Side-chain substitutions in a nanobody designed against ribosomal protein uL24

The starting design was a 121-residue nanobody (VHH) that sat with its binding loops against an acidic helix and a neighbouring strand region of its target, the large ribosomal subunit protein uL24. All structures and binding outcomes described here were computed, not measured. Residues are numbered sequentially along each chain, without an antibody numbering scheme.

Target sequence: MSKQPRKQRKALYTAPLHKRHNSMSVHLSDDLKEEFNRRSFPVRKGDSVEIVRGDFRGTEGKVEGVDLKNYRVLVDGASSQKQDGSKLYQPIHPSNLVLTEIYLDDERRNQALNRKV

Starting nanobody sequence: QVQLVESGGGLVQPGGSLRLSCAASGRGASSFIANWVRQPPGKGLEWVSGITGVLLETTYADSVEGRFTIIRDNDKKMVYLQMTSLKTEDTAVYYCAKGKRGGDLDDLDYEGQGTQVTVSS

The two are predicted to dock like this:
């Protein structure tokens, strides 16, 4: 009787197991494309983006939230201020965004960023 | 568009140390892929070292590996070249450049005045 080594449990290495974050991919800036050798990457809260189309074109800001259900991104600077001082964000479609800075907050994101697609 | 200004050059004896600075400003100052290139007297440009904007991955020419260290501080928008164990053949004008990973001179963009490093007894 031989027990298989832990290294041979292949379920942990199933290549097609993707996080659904790829449905909210945003094009990378030229510098980021060169650094990571890819054209787009799933956007997260904490990243920095530039809005390249629409009423907020030219705005650069941090991603304050990602709405996967409605396929929209909330960007600091693409908002209006309510009378009580809180912000009302105008949701932005990811096709109108370019990632300019990537927030590295854990090992899984670092691994996903270095993986060749 | 990022703008790059070099400084920190000077006269140093062989075996000495010197730190060059590259101040970045403008769009992309915290994300561009930074490089140092140099031009020795009477010779063409040669690539020295590079560092990426996010992962801070470093590369070095064989002639400087182990002696030079490229360092990046994105909060200050600075890129440095820490040079140690300097040799007379390190004498050159040093330029900070934006460009692609891999150190190909054709892929680099540099517009600064450079900073002179002279290694002499």
């Amino acid at each position: 009787m031989s027990k298989q080594p832990r290294k041979q449990r292949k379920a942990l290495y199933t290549a097609p197991l993707h996080k659904r974050h790829n449905s909210m991919s945003v094009h990378l800036s030229d510098d980021l494309k060169e650094e990571f050798n890819r054209r787009s990457f799933p956007v997260r809260k904490g990243d920095s983006v530039e809005i390249v189309r629409g009423d907020f074109r030219g705005t650069e800001g941090k991603v304050e939230g990602v709405d996967l259900k409605n396929y929209r991104v909330l960007v600091d600077g693409a908002s209006s201020q309510k009378q009580d001082g809180s912000k009302l964000y105008q949701p932005i479609h990811p096709s109108n965004l370019v990632l300019t800075e990537i927030y590295l907050d854990d090992e899984r994101r670092n691994q996903a960023l270095n993986r060749k697609v | 568009q990022v703008q790059l200004v070099e400084s920190g050059g000077g006269l140093v004896q062989p075996g000495g140390s010197l730190r060059l600075s590259c101040a970045a400003s403008g769009r992309g100052a915290s994300s561009f892929i930074a490089n140092w290139v140099r031009q020795p007297p009477g010779k063409g440009l040669e690539w020295v070292s590079g560092i990426t904007g996010v992962l801070l991955e470093t590369t070095y020419a064989d002639s400087v590996e182990g002696r030079f260290t490229i360092i990046r501080d994105n909060d200050k928008k600075m890129v440095y070249l820490q040079m140690t164990s300097l040799k007379t053949e390190d004498t050159a004008v040093y330029y900070c450049a934006k460009g692609k990973r891999g150190g190909d001179l054709d892929d680099l963009d540099y517009e600064g005045q450079g900073t002179q490093v002279t290694v002499s007894s």

The interface centred on target Glu35, which formed hydrogen bonds with binder Thr52 and with the backbone of binder Gly53, Val54 and Leu55. The valine and leucine also rested against target Phe36, and the valine reached target Leu104. Binder Ile33, Lys100 and Arg101 gathered around target Glu34. Salt bridges joined binder Lys98 to target Asp31, and binder Arg27 to target Glu50 and Glu60. Each step altered only the nanobody and was compared with the working design, the best sequence up to that point.

Step 1 put histidine in place of Thr52 and serine in place of Leu55. Predicted affinity decreased sharply. The threonine had hydrogen-bonded to target Glu35 and the leucine had covered target Phe36, but the variant could not be placed reliably. A bulky ring beside the glutamate or the loss of nonpolar cover could each have been responsible.

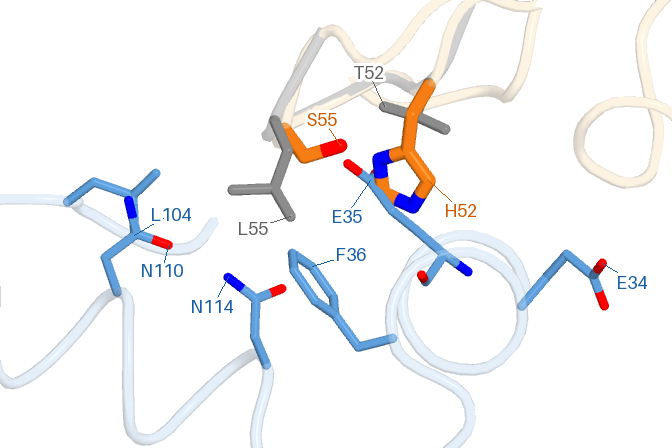
Histidine in place of Thr52 and serine in place of Leu55, overlaid on the earlier pose near target Glu35 and Phe36, with old side chains gray, new ones orange and target residues blue. In every panel, a dashed line is a polar contact in that particular model; the text counts only contacts that most of the models share.

Step 2 introduced threonine in place of Arg27 and glutamate in place of Ser31, and the modelled interaction became much weaker. No dependable pose emerged. The pair removed the arginine that bridged to target Glu50 and Glu60 and added an acid where the serine had grazed target Asp31 and Thr100. Both changes plausibly suited this negatively charged surface poorly.

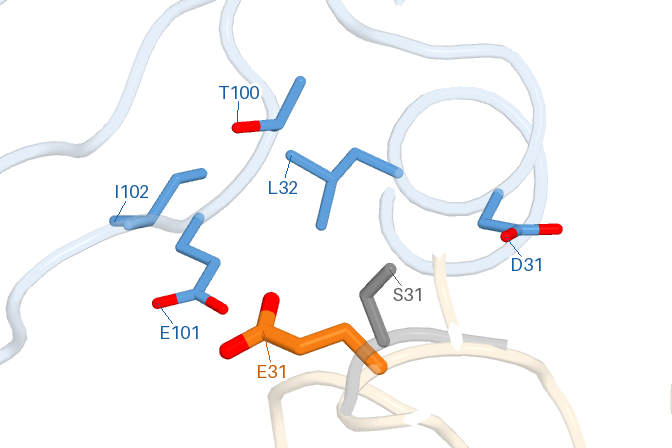
Glutamate in place of Ser31, overlaid on the earlier pose near target Asp31, Thr100 and Glu101.

With lysine in place of Gly53, step 3 gave a large decrease in predicted affinity. The glycine backbone had bonded to target Glu35, whereas the lysine variant had no well-defined binding position. Although its charge complemented the helix, the lysine may have lacked room or disturbed a backbone shape that glycine adopts easily.

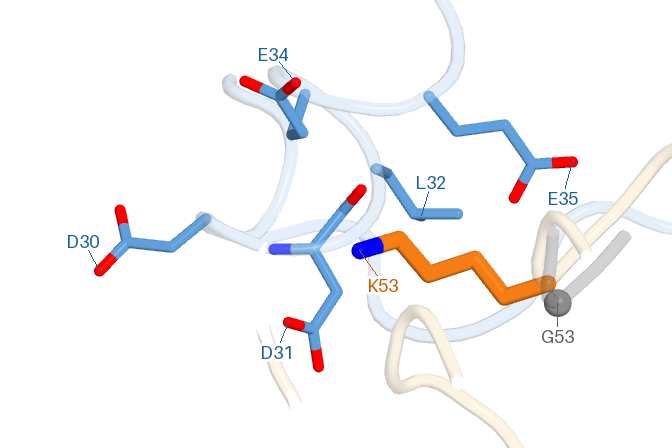
Lysine in place of Gly53, superposed on the earlier pose beside target Asp31, Leu32 and Glu35.

In step 4, lysine in place of Thr52 weakened the modelled interaction. The pose was too uncertain to show a salt bridge replacing the threonine's hydrogen bond to target Glu35. A short hydroxyl-bearing side chain probably fitted this close approach better than a long, flexible one.

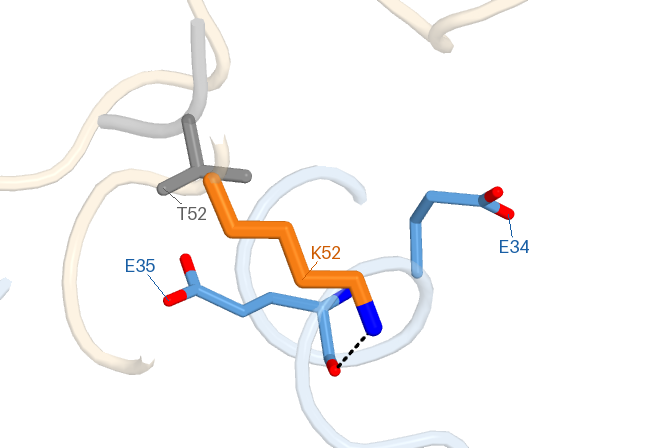
Lysine in place of Thr52, with target Glu34 and Glu35.

Step 5 placed asparagine at the position of Gly53, and predicted affinity decreased. The backbone bond to target Glu35 could not be confirmed, since the nanobody's placement was again unclear. With both a neutral and a charged replacement disfavoured, the likely requirement was glycine's small size or flexibility.

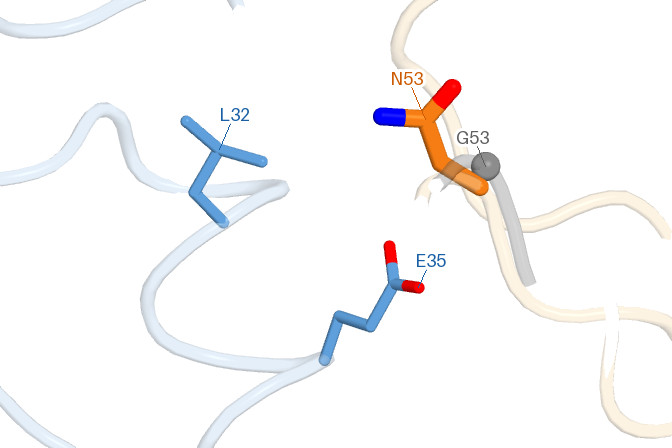
Asparagine in place of Gly53, overlaid on the earlier pose beside target Leu32 and Glu35.

Step 6 combined asparagine in place of Arg27 with tyrosine in place of Val54. The modelled interaction got stronger, and this variant became the working design. The tyrosine kept the valine's contacts with target Glu35, Phe36 and Leu104, extended to target Leu32 and hydrogen-bonded to the backbone of target Ile102, as suits a ring with a polar tip. The asparagine gave up the arginine's salt bridges but lay against target Glu60 and bonded to target Thr100 and the backbone of target Val49.

Elsewhere, binder Gln1, Ser31 and Ile33 gained contacts with target Glu60, Glu101 and Asp31, respectively. Binder Ile33 lost its contact with target Glu35, and binder Arg101 its bond to that residue's backbone. The gain could not be assigned to either substitution alone.

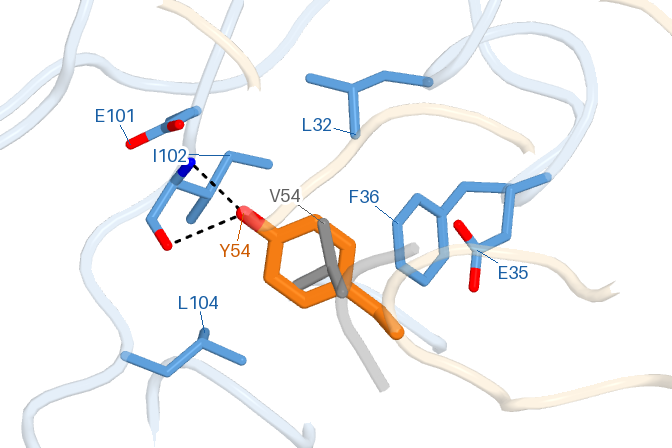
Tyrosine in place of Val54, among target Leu32, Glu35, Phe36, Ile102 and Leu104.

Tyrosine in place of Ala29 and histidine in place of Phe32 made up step 7, in which predicted affinity fell steeply. The alanine backbone had bonded to target Glu101, while the phenylalanine had only brushed target Asp31. The variant lacked a trustworthy pose. A large ring at binder position 29 may have crowded the loop, though the histidine could also have contributed.

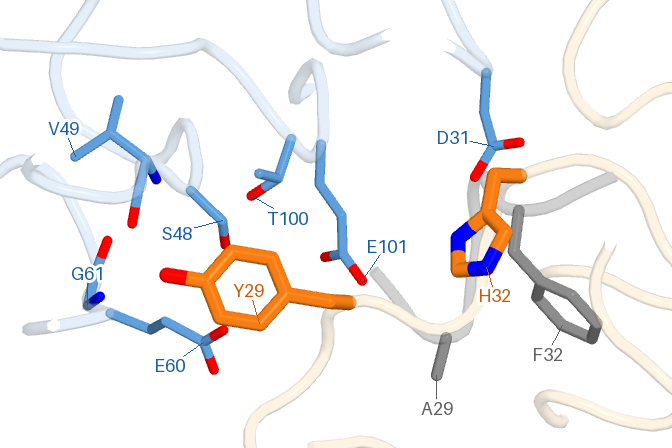
Tyrosine in place of Ala29 and histidine in place of Phe32, overlaid on the earlier pose near target Asp31, Glu60, Thr100 and Glu101.

Step 8, arginine in place of Ile33, made the modelled interaction far weaker. The isoleucine had lain against target Asp31 and Glu34. Arginine might have been expected to pair with these acids, yet no reliable complex resulted, suggesting that compact packing mattered more here than opposite charge.

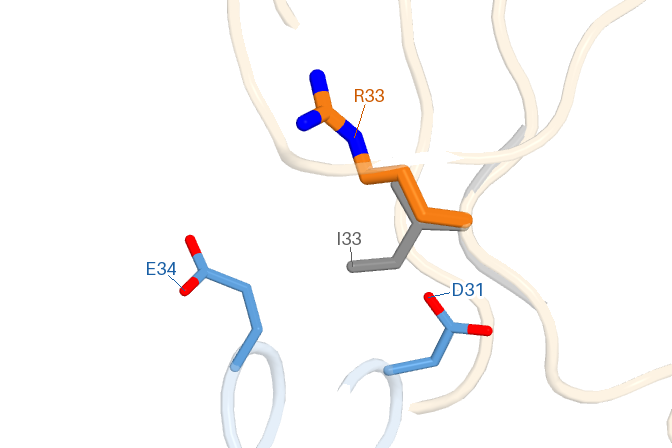
Arginine in place of Ile33, superposed on the earlier pose beside target Asp31 and Glu34.

Step 9 brought lysine in place of Asn27 and histidine in place of Ile33. Predicted affinity decreased. The pair replaced both the amide that bonded to target Val49 and Thr100 and the branched side chain resting on target Asp31 and Glu34. The new contacts could not be established, so either change might have accounted for the result.

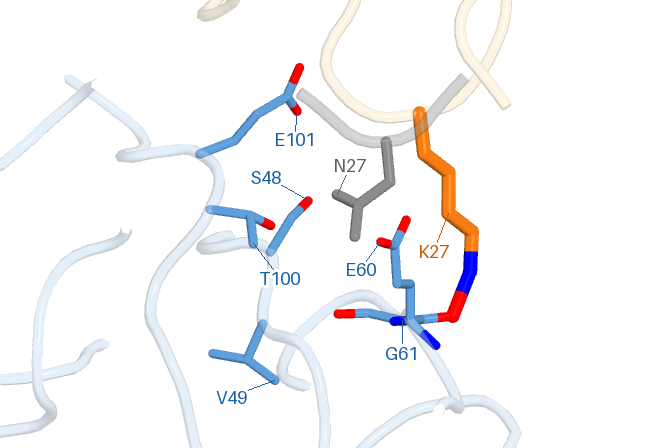
Lysine in place of Asn27, with target Val49, Glu60 and Thr100.

When step 10 put tyrosine in place of Leu55, the modelled interaction weakened greatly. The leucine had fitted against target Glu35 and Phe36 while its backbone bonded to the glutamate. The variant's binding position was unresolved, but a rigid, longer ring may have been hard to accommodate against the helix.

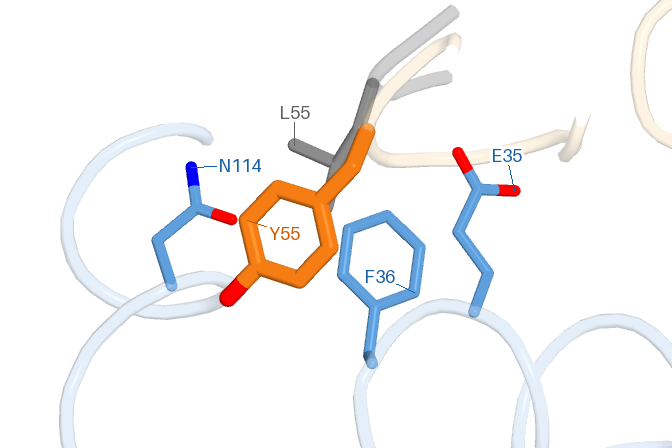
Tyrosine in place of Leu55, overlaid on the earlier pose near target Glu35, Phe36 and Asn114.

Tryptophan in place of Tyr54, in step 11, caused a large drop in predicted affinity and left no convincing pose. The tyrosine had occupied the patch formed by target Leu32, Phe36 and Leu104 and bonded to the backbone of target Ile102. Tryptophan is wider and has no hydroxyl, so it probably could not reproduce that fit.

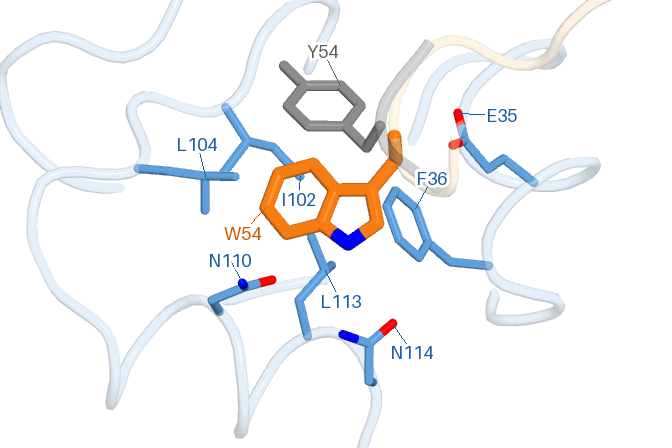
Tryptophan in place of Tyr54, superposed on the earlier pose near target Phe36, Ile102 and Leu104.

Step 12 put arginine in place of Ser30. Predicted affinity increased, and the substitution was carried forward. Like the serine, the arginine bonded through its backbone to target Glu101, and binder Ile33 gained a backbone hydrogen bond to target Asp31. No new salt bridge appeared, so the contacts explained the gain only partly. General attraction to the acidic surface may have helped.

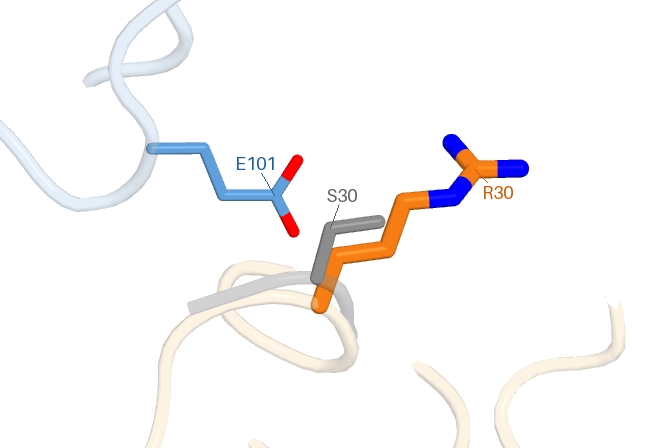
Arginine in place of Ser30, beside target Glu101.

In step 13, leucine in place of Ala29 and threonine in place of Ser31 left the modelled interaction much weaker. Both original residues had contacted target Glu101, and the serine had bonded to the backbone of target Thr100. The variant could not be positioned with confidence. Each substitution added bulk, which this closely apposed stretch may not have tolerated.

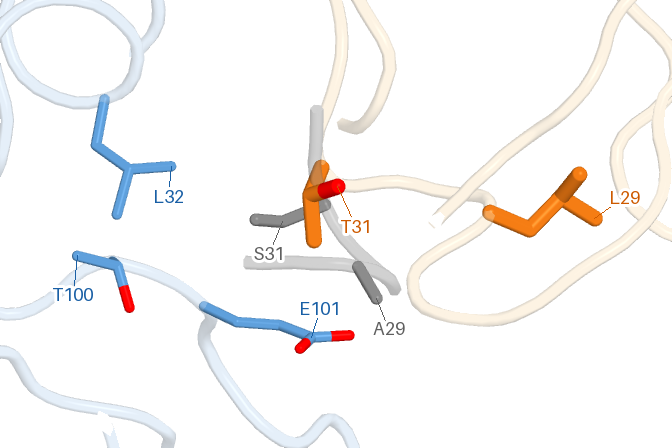
Leucine in place of Ala29 and threonine in place of Ser31, with target Leu32, Thr100 and Glu101.

Step 14 restored valine in place of Tyr54 and added arginine in place of Lys100. Predicted affinity decreased greatly, and the nanobody adopted a different pose. The valine now met target Glu50, Val52 and Val98, away from the tyrosine's patch, and the arginine touched target Thr59, whereas the lysine had touched target Glu34. Losing the tyrosine may have released an anchor, although its effect was not isolated here.

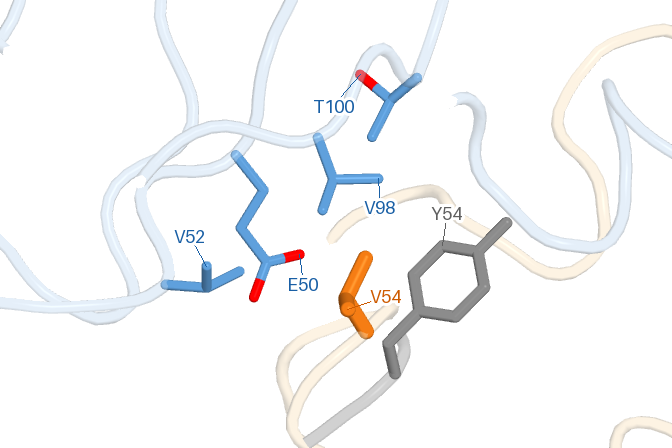
Valine in place of Tyr54, with the previous binder overlaid on the new pose near target Glu50, Val52 and Val98.

Step 15 paired tyrosine in place of Arg30 with phenylalanine in place of Leu55, and the modelled interaction got far weaker. The contacts did not readily explain this. Both positions kept their backbone bonds, the tyrosine leaned on target Glu101, and the phenylalanine additionally reached target Leu113 and Asn114, although binder Ile33 lost its backbone bond to target Asp31. The lost positive charge or, as in step 10, a ring at binder position 55 may have been costly.

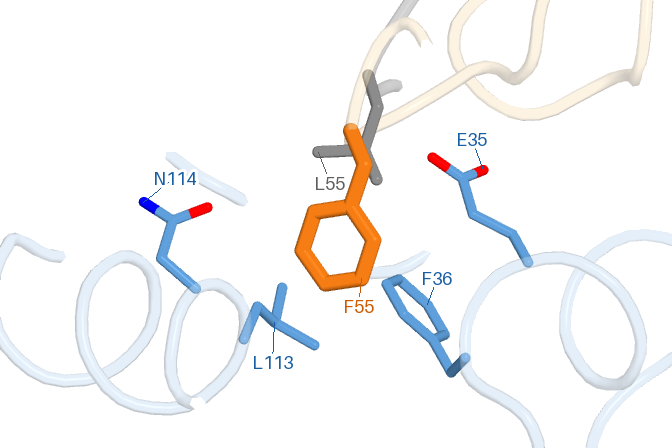
Phenylalanine in place of Leu55, with target Glu35, Phe36, Leu113 and Asn114.

Valine in place of Phe32 and leucine in place of Glu57 followed in step 16. The modelled interaction strengthened, and both entered the working design. Direct contacts offered little explanation: binder position 32 still only grazed target Asp31, and position 57 had no consistent partner before or after. Binder Ser31 shifted its packing from target Glu101 to target Leu32, while binder Asn27 lost its bond to target Val49 and binder Lys98 its salt bridge to target Asp31. Reduced negative charge or an adjusted loop shape could have been responsible.

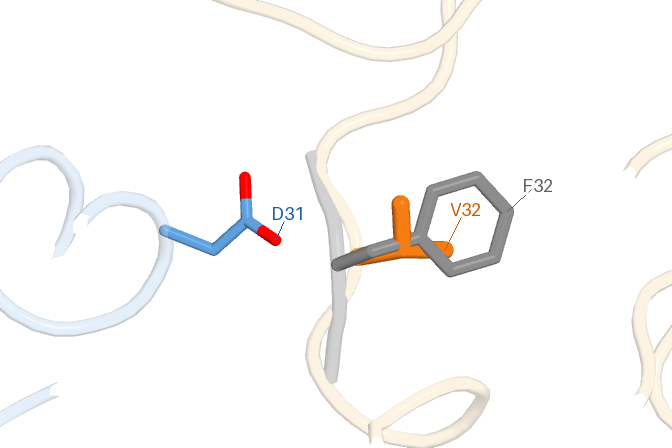
Valine in place of Phe32, beside target Asp31.

Step 17 put arginine in place of both Ile33 and Leu55, and predicted affinity decreased. Binder Arg55 retained the leucine's contacts with target Glu35 and Phe36. Binder Arg33, however, scarcely reached target Asp31 and Glu34, losing the isoleucine's packing and backbone bond. Together with step 8, this pointed to position 33 without clearing the other substitution.

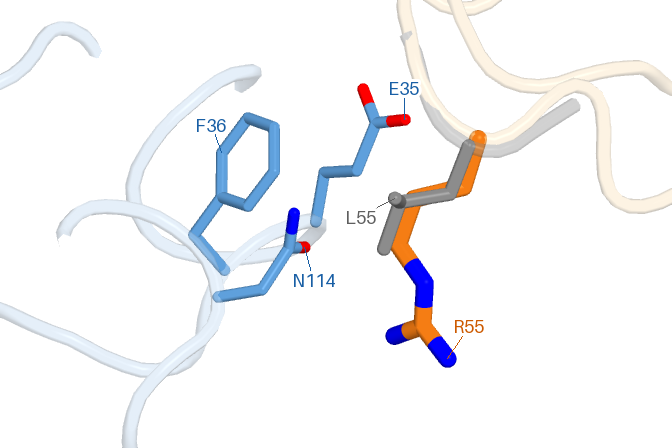
Arginine in place of Leu55, with target Glu35, Phe36 and Asn114.

With alanine in place of Tyr54, step 18 weakened the modelled interaction. The alanine kept the backbone bond to target Glu35 and touched target Phe36, but no longer reached target Leu32, Ile102 or Leu104. Binder Asn27 traded its bond to target Thr100 for bonds to target Glu50 and Gly58, and binder Gln1 and Gly28 lost backbone bonds to target Glu60 and Glu101, respectively. The tyrosine thus appeared to help seat the neighbouring loop as well.

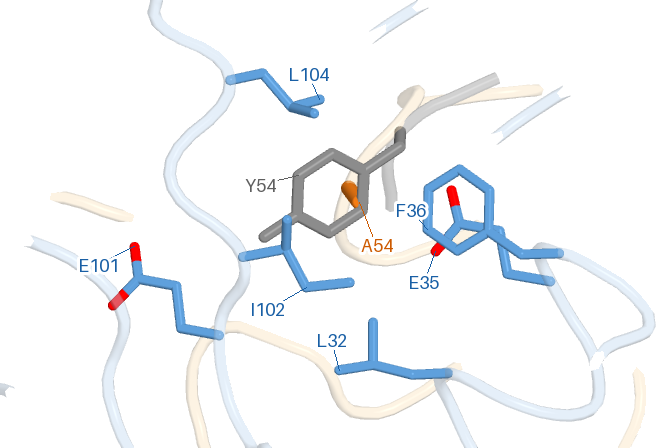
Alanine in place of Tyr54, among target Leu32, Glu35, Phe36, Ile102 and Leu104.

The best design overall came from step 16 and carried asparagine in place of Arg27, arginine in place of Ser30, valine in place of Phe32, tyrosine in place of Val54 and leucine in place of Glu57. Its predicted affinity was far higher than that of the starting design, and its interface was modelled with moderate confidence.

Final nanobody sequence: QVQLVESGGGLVQPGGSLRLSCAASGNGARSVIANWVRQPPGKGLEWVSGITGYLLLTTYADSVEGRFTIIRDNDKKMVYLQMTSLKTEDTAVYYCAKGKRGGDLDDLDYEGQGTQVTVSS

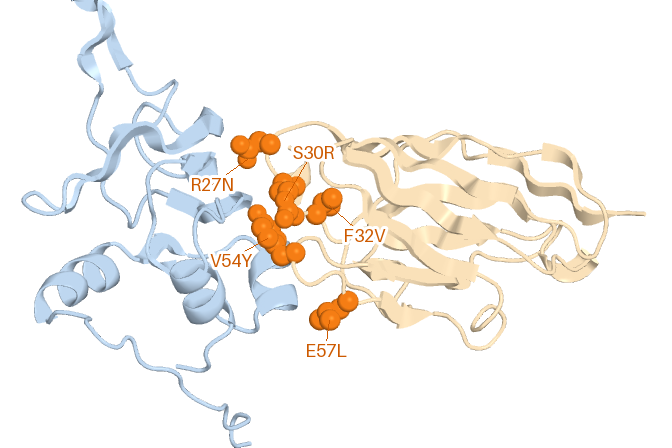
The final complex, with the target pale blue, the nanobody pale orange and side chains that differ from the start shown as orange spheres.

The predictions favoured a binder that held two loops close to the target, largely through backbone hydrogen bonds. Around target Glu35, they favoured binder Thr52 for its short polar side chain, Gly53 for its apparent compactness and Leu55 for aliphatic cover of target Phe36. Binder Tyr54 spanned the nonpolar patch and bonded to the backbone of target Ile102, and neither tryptophan nor alanine matched it. Along target Thr100 and Glu101, the preferred binder loop had a hydrogen-bonding asparagine at 27, small residues at 28, 29 and 31, and arginine at 30, followed by a compact Ile33 against target Asp31 and Glu34. The evidence at binder positions 27, 29, 31, 32 and 57 came only from paired substitutions, and position 28 was never varied.

The predictions disfavoured added bulk in these close-fitting stretches and aromatic rings at binder position 55. Despite the acidic site, they also disfavoured long basic side chains at binder positions 33, 52 and 53. Added positive charge helped at position 30, where the existing backbone contact was preserved.